Designing a minibinder against a transglycosylase SLT domain

The surface covered by this binder has two neighboring parts: a loop bearing a tryptophan among charged side chains, and a largely helical stretch that mixes nonpolar and polar groups. It belongs to a transglycosylase SLT domain-containing protein from an Acidobacteriota bacterium. All structures and binding effects described here are computed, not measured.

Target sequence: MAVEQSADARPQRSLNQWIDALEFAESGNREWIVHRDRDGRDYYGCLQFRDTTFRYYVAKYDLAPNTNAIEVMSLLYDCAFQRRLAARMLRADAENWKHWKGTTKRIGLPPLEAAAPRAIARDQSSHDCGKLKTER

Starting binder, 86 residues: KSRKDRDRERAEAILELLQSFLKILASRFKRAMEPLRVIRDARERGPGSPDDTDEKTKRKIKDFRDFLKSLLKEFIKEVKKAEKKR

Structure prediction before any mutation:
Amino acid sequence: MAVEQSADARPQRSLNQWIDALEFAESGNREWIVHRDRDGRDYYGCLQFRDTTFRYYVAKYDLAPNTNAIEVMSLLYDCAFQRRLAARMLRADAENWKHWKGTTKRIGLPPLEAAAPRAIARDQSSHDCGKLKTER
Amino acid sequence: KSRKDRDRERAEAILELLQSFLKILASRFKRAMEPLRVIRDARERGPGSPDDTDEKTKRKIKDFRDFLKSLLKEFIKEVKKAEKKR
Repeated sequence: MAVEQSADARPQRSLNQWIDALEFAESGNREWIVHRDRDGRDYYGCLQFRDTTFRYYVAKYDLAPNTNAIEVMSLLYDCAFQRRLAARMLRADAENWKHWKGTTKRIGLPPLEAAAPRAIARDQSSHDCGKLKTER
Repeated sequence: KSRKDRDRERAEAILELLQSFLKILASRFKRAMEPLRVIRDARERGPGSPDDTDEKTKRKIKDFRDFLKSLLKEFIKEVKKAEKKR
């Protein structure tokens, strides 16, 4: 059996590098593309967001305050904005890769550590201050 | 609250939609000029693979037209909503 792609030999990807792979697999880096599936659902832009999913998370993270519907439509086609939204979604909840299940099967899971660089972070317990660990 | 205030608010909402539409068109027009720049650059280099360049340019123009149609549909929809306010 070939041992290519073993976990120890595989280079770790940053979240941004994973999103690069996602963009290429979803759209071939085409910012303004719209694909329609067999059920008539439209998928927009370089990461192929559904309109409803896009609007939900933009509102959830307040990423486009004071914008009207025309401006939101423009953001739906904006690849830099889509990438920023996807990064925010994955940092907030690693399970959000499931919005791209098919592509994730081909390119692999996003890095889990994107969500939690907590070298000095502790639980929500504010009373326990003496447990700081040495970085070495 | 008054009828005059409501008419003014509706006009201002429609004006804001138009300004957003025009601003978005202007900002995206720069990206649409890229196919024309590619054609000019190819002519300056001389004969190459003109069929490849033409297909990429045609695809980009089609994508821009489809974006414009979508943006116009959304604009018309939102203006109609603003006009229906009592």

The binder lays two helices across the target's loop at Arg30 to Trp32 and its stretch from Asn68 to Tyr77. Each trial mutates the working design, the best binder so far, and is compared with it. Residues are the binder's unless assigned to the target.

Problem 1. What do R31I in helix 1 and F67Y in helix 2 do together?

Solution. Predicted affinity holds steady, so the starting design stays. Ile31 still touches target Trp32 but cannot form arginine's salt bridge to target Glu31. Tyr67 keeps the contact with target Tyr77 and also reaches the tryptophan, so a gain may offset a loss.

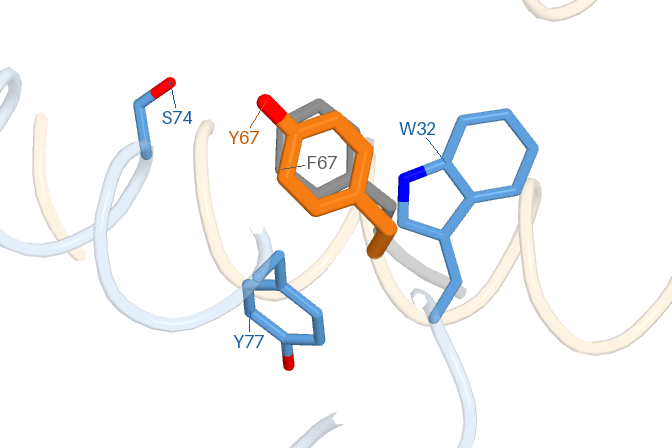
F67Y near target Trp32, Ser74 and Tyr77, with the old side chain gray, the new one orange and the target's residues blue. In every panel, a dashed line is a polar contact in that particular model; only those that persist from model to model count as bonds in the text.

Problem 2. What follows from R31K with S70N?

Solution. Predicted affinity increases, and both mutations are carried forward. Lys31 preserves the salt bridge to target Glu31 and the packing on target Trp32. Asn70, like serine, hydrogen-bonds to target Tyr77. These unchanged contacts do not explain the gain.

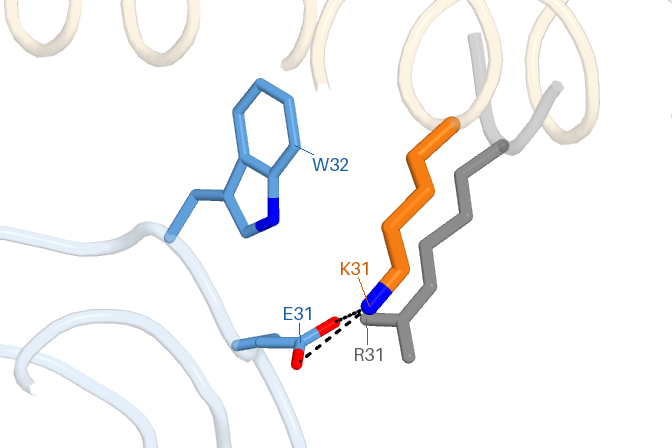
R31K beside target Glu31 and Trp32.

Problem 3. How does helix 2 respond to R59E and E78W?

Solution. Predicted affinity decreases, and the pair is dropped. Arg59 lay near the like-charged target Arg30, and Glu78 against target Ala69. A glutamate should suit that arginine, while tryptophan could crowd the alanine, but the variant cannot be placed reliably and the cause remains open.

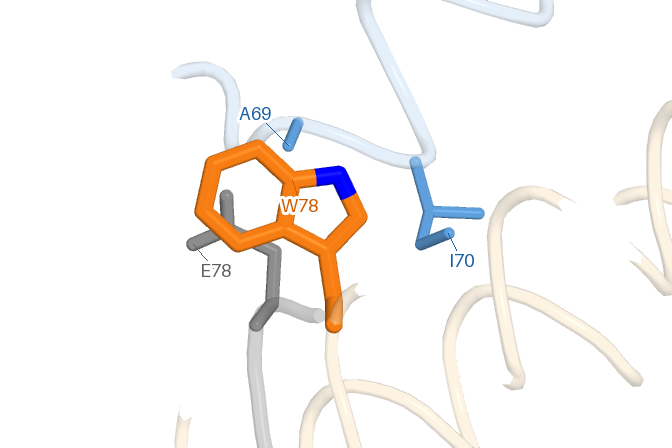
E78W with target Ala69 and Ile70.

Problem 4. What is the effect of A32L in helix 1?

Solution. This trial increases predicted affinity, and Leu32 joins the working design. Both residues touch target Trp32, but leucine probably covers more of its ring. Elsewhere, Arg28 gains a hydrogen bond to the backbone of target Tyr77, Leu71 meets target Met73, and Glu74 loses its salt bridge to target Arg55.

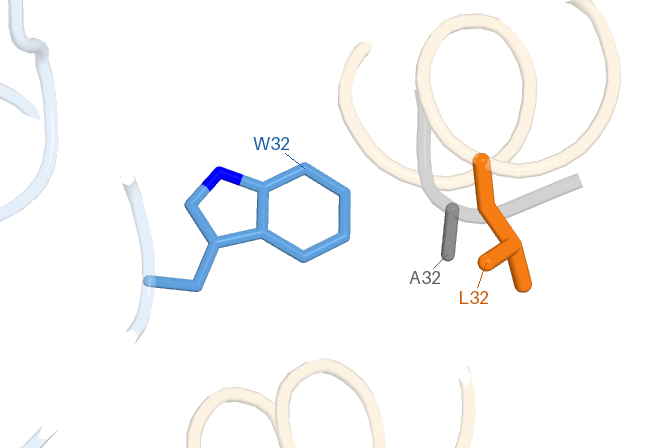
A32L next to target Trp32.

Problem 5. What happens with R28N, also in helix 1?

Solution. An increase in predicted affinity makes this the working design. Arg28 packed on target Trp32 and Tyr77 and hydrogen-bonded to the backbone of target Ser74 and Tyr77. The shorter Asn28 both packs against and hydrogen-bonds to the tryptophan, plausibly a closer fit. Phe67 now reaches that ring too, and Lys60 replaces Lys31 as the partner of target Glu31.

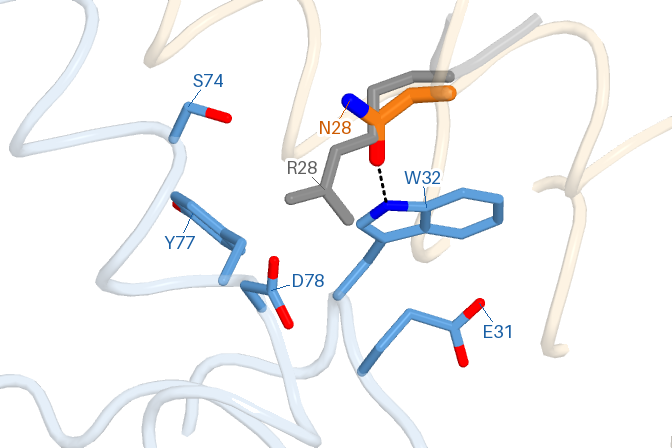
R28N amid target Glu31, Trp32, Ser74, Tyr77 and Asp78.

Problem 6. How does F67I fare?

Solution. Predicted affinity decreases sharply, so Phe67 stays. Isoleucine still touches target Trp32 and Tyr77, but a branched aliphatic group probably fits these aromatic neighbors less well than a flat ring. The salt bridge to target Glu31 also reverts from Lys60 to Lys31.

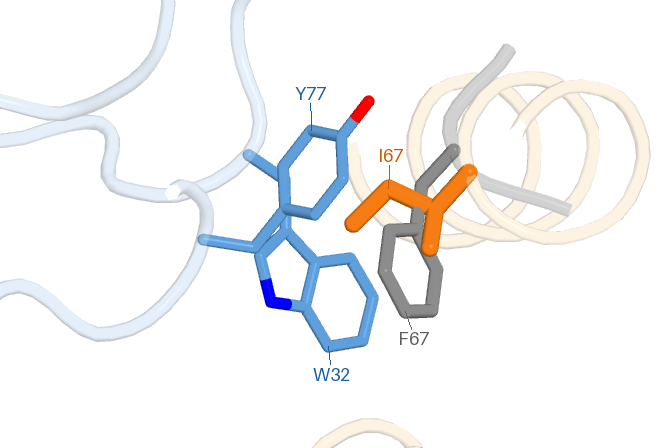
F67I with target Trp32 and Tyr77.

Problem 7. What does N70F do?

Solution. It leaves predicted affinity about level and is not kept. Phe70 trades the hydrogen bond to target Tyr77 for packing on that residue and target Met73, apparently an even exchange. Lys31 again takes over the salt bridge from Lys60.

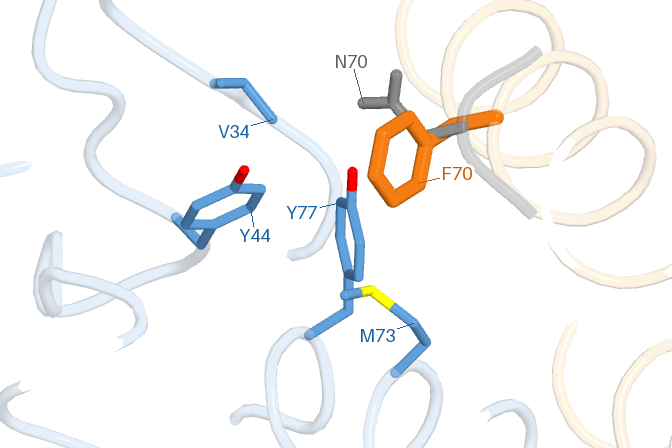
N70F near target Val34, Tyr44, Met73 and Tyr77.

Problem 8. What comes of combining D63E, F67D and E74R?

Solution. The result is a large decrease in predicted affinity, and all three are discarded. No dependable binding arrangement emerges. Asp63 had paired with target Arg30, Phe67 had packed on target Trp32 and Tyr77, and Glu74 on target Ile70 and Met73. Putting a charge in place of the phenyl ring could be costly, as could bringing arginine near target Arg55, but the effects cannot be separated.

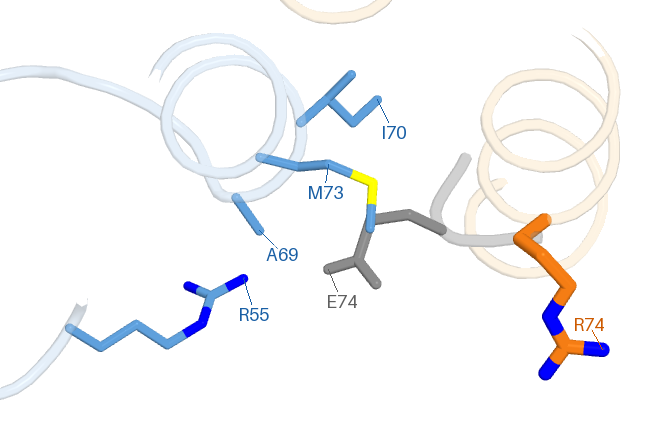
E74R, with the variant overlaid on the earlier design's pose, near target Arg55, Ala69, Ile70 and Met73.

Problem 9. How do I24L and N28I affect the design?

Solution. Predicted affinity decreases steeply, and neither is retained. Ile24 touched target Ile70, Glu71 and Ser74, whereas Leu24 touches only the serine. Ile28 merely grazes target Trp32 and has no side-chain group for hydrogen bonding, which may account for some of the loss.

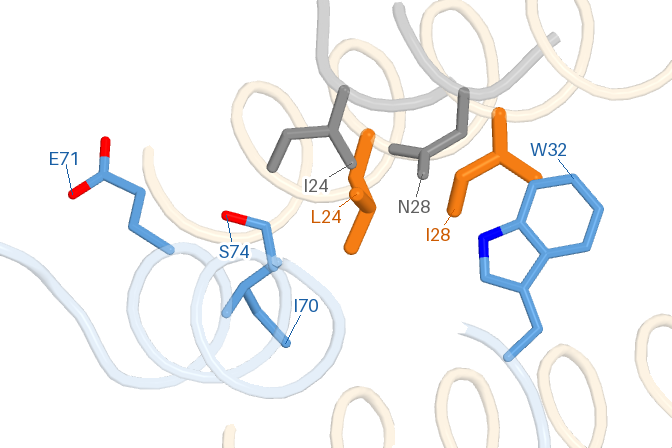
I24L and N28I facing target Trp32, Ile70, Glu71 and Ser74.

Problem 10. What results from E16Y, F64V and E74D?

Solution. The set is rejected after a large decrease in predicted affinity. Tyr16 packs on target Asn68, which glutamate hardly reached, but the shorter Asp74 loses target Ile70. Val64 offers target Trp32 less surface than phenylalanine did, and Asn28's hydrogen bond to that residue disappears. Either shortening could contribute.

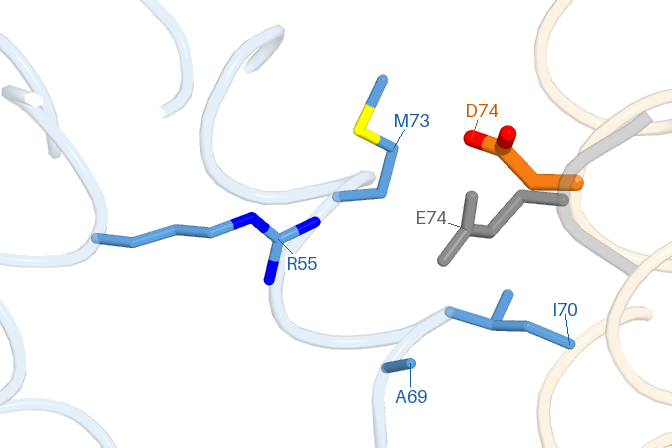
E74D near target Arg55, Ala69, Ile70 and Met73.

Problem 11. What do I24T, P35Y and E74Y do together?

Solution. Predicted affinity increases, and all three enter the working design. Thr24 gives up packing on target Ile70 and Glu71 but hydrogen-bonds to target Ser74. Tyr74 keeps target Ile70 and Met73, adds target Ala69, and hydrogen-bonds to target Arg55, while Asn70 loses its bond to target Tyr77. Position 35 makes no lasting contact either way, although removing proline may steady helix 1. No single mutation can be credited.

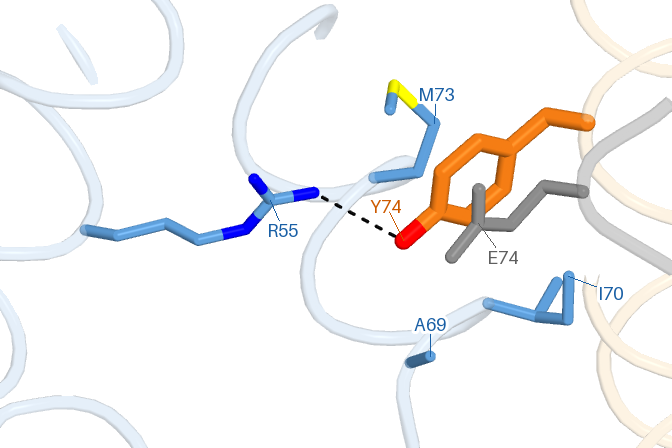
E74Y among target Arg55, Ala69, Ile70 and Met73.

Problem 12. What is the outcome of N28W, D63V and N70F?

Solution. Predicted affinity decreases greatly, and the working design stands. The variant's placement is too uncertain to assign contacts. Valine cannot keep Asp63's salt bridge to target Arg30, and a bulky tryptophan may not fit where Asn28 bonded to target Trp32. N70F was tolerated in trial 7, making the other two likelier causes.

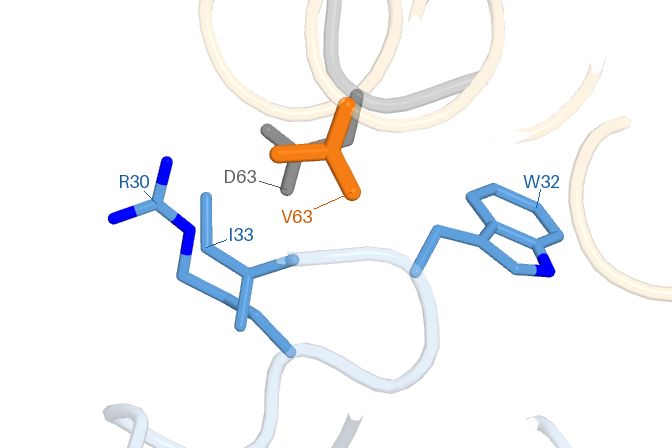
D63V, with the variant overlaid on the earlier design's pose, near target Arg30, Trp32 and Ile33.

Problem 13. What does F64N do alone?

Solution. It causes a large decrease in predicted affinity, so Phe64 remains. Asn64 still touches target Trp32, but Leu32's packing and Asn28's hydrogen bond to that residue both vanish. The phenyl ring seems to support the whole cluster around the tryptophan, consistent with trial 10.

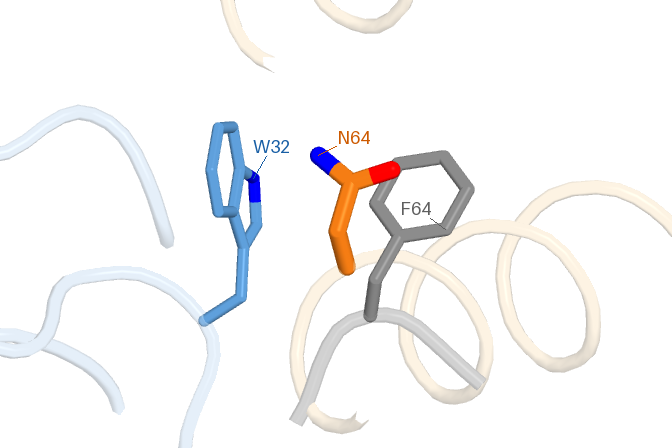
F64N beside target Trp32.

Problem 14. How does the pair R59I and L72F fare?

Solution. Predicted affinity is essentially unchanged, and neither is adopted. Ile59 removes a like charge near target Arg30 but also most of the contact with it, so any repulsion may have been minor or offset by packing. Position 72 has no consistent target contact before or after.

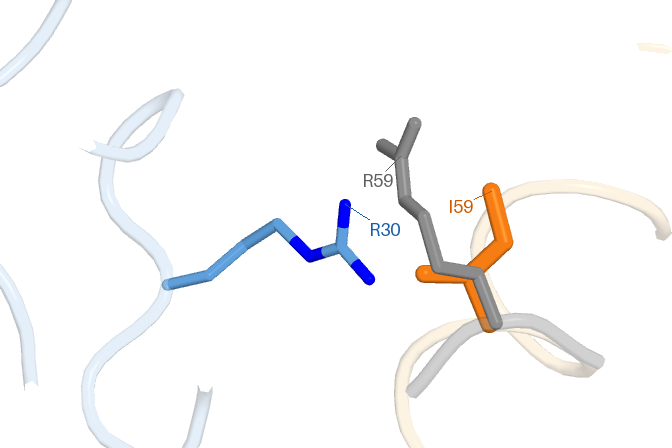
R59I near target Arg30.

Problem 15. What follows from K31R, Y74F and E78Q?

Solution. Predicted affinity stays much the same, and so the working design is kept. Arg31 retains target Trp32 and adds a salt bridge to target Asp78. Phe74 keeps tyrosine's packing but lacks the hydroxyl that bonded to target Arg55. Gln78 packs as glutamate did, and Asn70 regains its bond to target Tyr77. The polar changes may be small or may cancel.

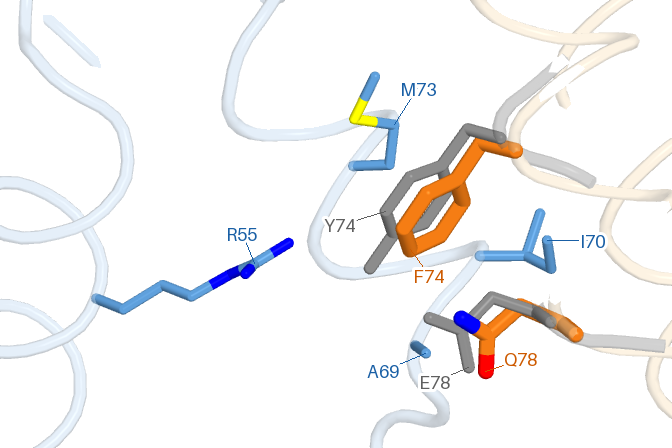
Y74F and E78Q with target Arg55, Ala69, Ile70 and Met73.

Problem 16. What does E78Q do by itself?

Solution. There is no appreciable change in predicted affinity, and Glu78 stays. Both side chains rest on target Ala69 and Ile70, suggesting that the charge matters little at this nonpolar patch.

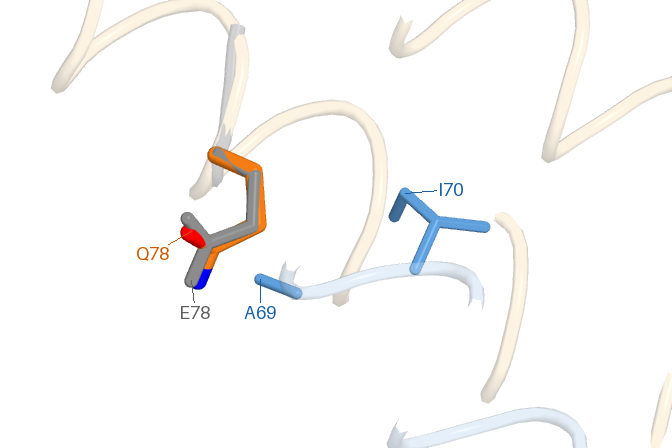
E78Q against target Ala69 and Ile70.

Problem 17. What happens with F64T and F67M?

Solution. A steep decrease in predicted affinity rules out the pair. Both positions still touch target Trp32, and Met67 reaches target Tyr77, but Thr24 and Asn28 lose their hydrogen bonds to the target. Together with trials 6 and 13, this suggests that ring shape matters beyond simply making contact.

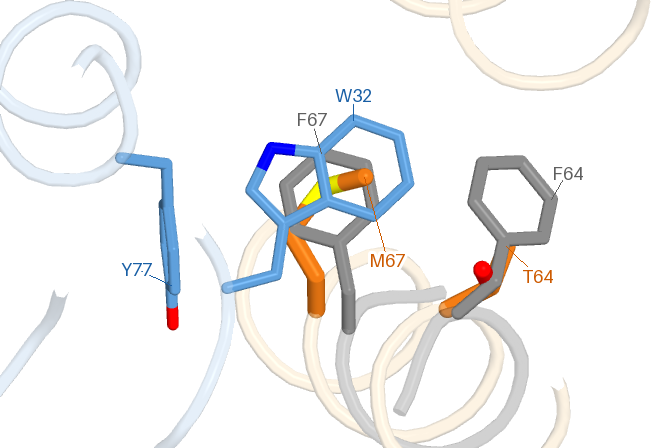
F67M and F64T with target Trp32 and Tyr77.

Problem 18. What is the effect of K31L?

Solution. Predicted affinity decreases heavily, and Lys31 is retained. Leucine still touches target Trp32, but Asn28's hydrogen bond and Leu32's packing there are lost, as is Thr24's packing on target Ser74. Leucine may unsettle helix 1 against the target. Charge alone is an incomplete explanation, since Ile31 was tolerated alongside F67Y in trial 1.

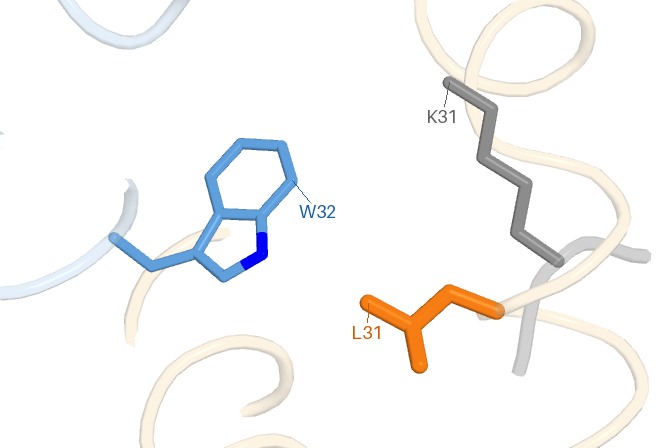
K31L beside target Trp32, with the old binder overlaid on the new pose.

Problem 19. What do D41K and Y74E do together?

Solution. Predicted affinity barely moves, and they are not carried forward. Position 41 has no stable target contact with either residue. Glu74 keeps target Ile70 and Met73 but loses target Ala69 and Arg55, while Asn70 again bonds to target Tyr77. This hints that Tyr74 was not the main source of the gain in trial 11.

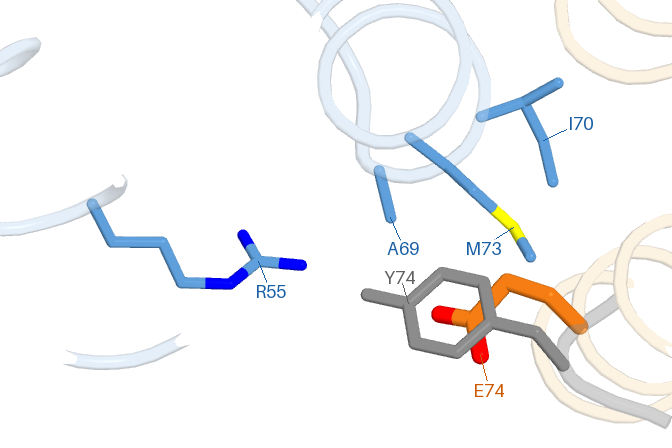
Y74E near target Arg55, Ala69, Ile70 and Met73.

The best design overall comes from trial 11 and carries I24T, R28N, R31K, A32L, P35Y, S70N and E74Y. Its interface is modelled with confidence, and its predicted affinity is far above that of the starting binder.

Final sequence: KSRKDRDRERAEAILELLQSFLKTLASNFKKLMEYLRVIRDARERGPGSPDDTDEKTKRKIKDFRDFLKNLLKYFIKEVKKAEKKR

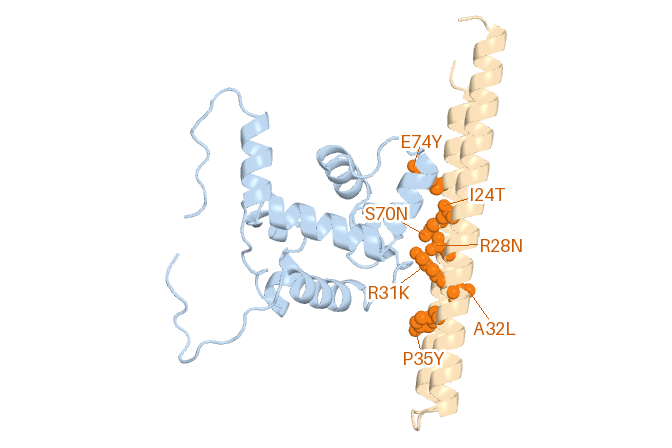
The whole final complex, with the target pale blue, the binder pale orange and the side chains that differ from the start as orange spheres.

Above all, the predictions favor a close-fitting pocket around target Trp32: aromatic rings at binder positions 64 and 67, leucine at 32, a small hydrogen-bonding asparagine at 28, and lysine or arginine at 31. Asp63 and Lys60 complement target Arg30 and Glu31, although neither is tested alone. Along the target's helical stretch, Ser20 bonds to target Asn68 and Glu71, and Thr24 to target Ser74. Position 74 accepts tyrosine, phenylalanine or glutamate, all long enough to reach target Ile70, and positions 59, 70 and 78 allow some variety.

The predictions most clearly disfavor losing either aromatic ring or placing leucine at 31. Nonpolar replacements at 28, aspartate or arginine at 74, and tryptophan at 78 also warrant caution, though they appear only in combination with other mutations.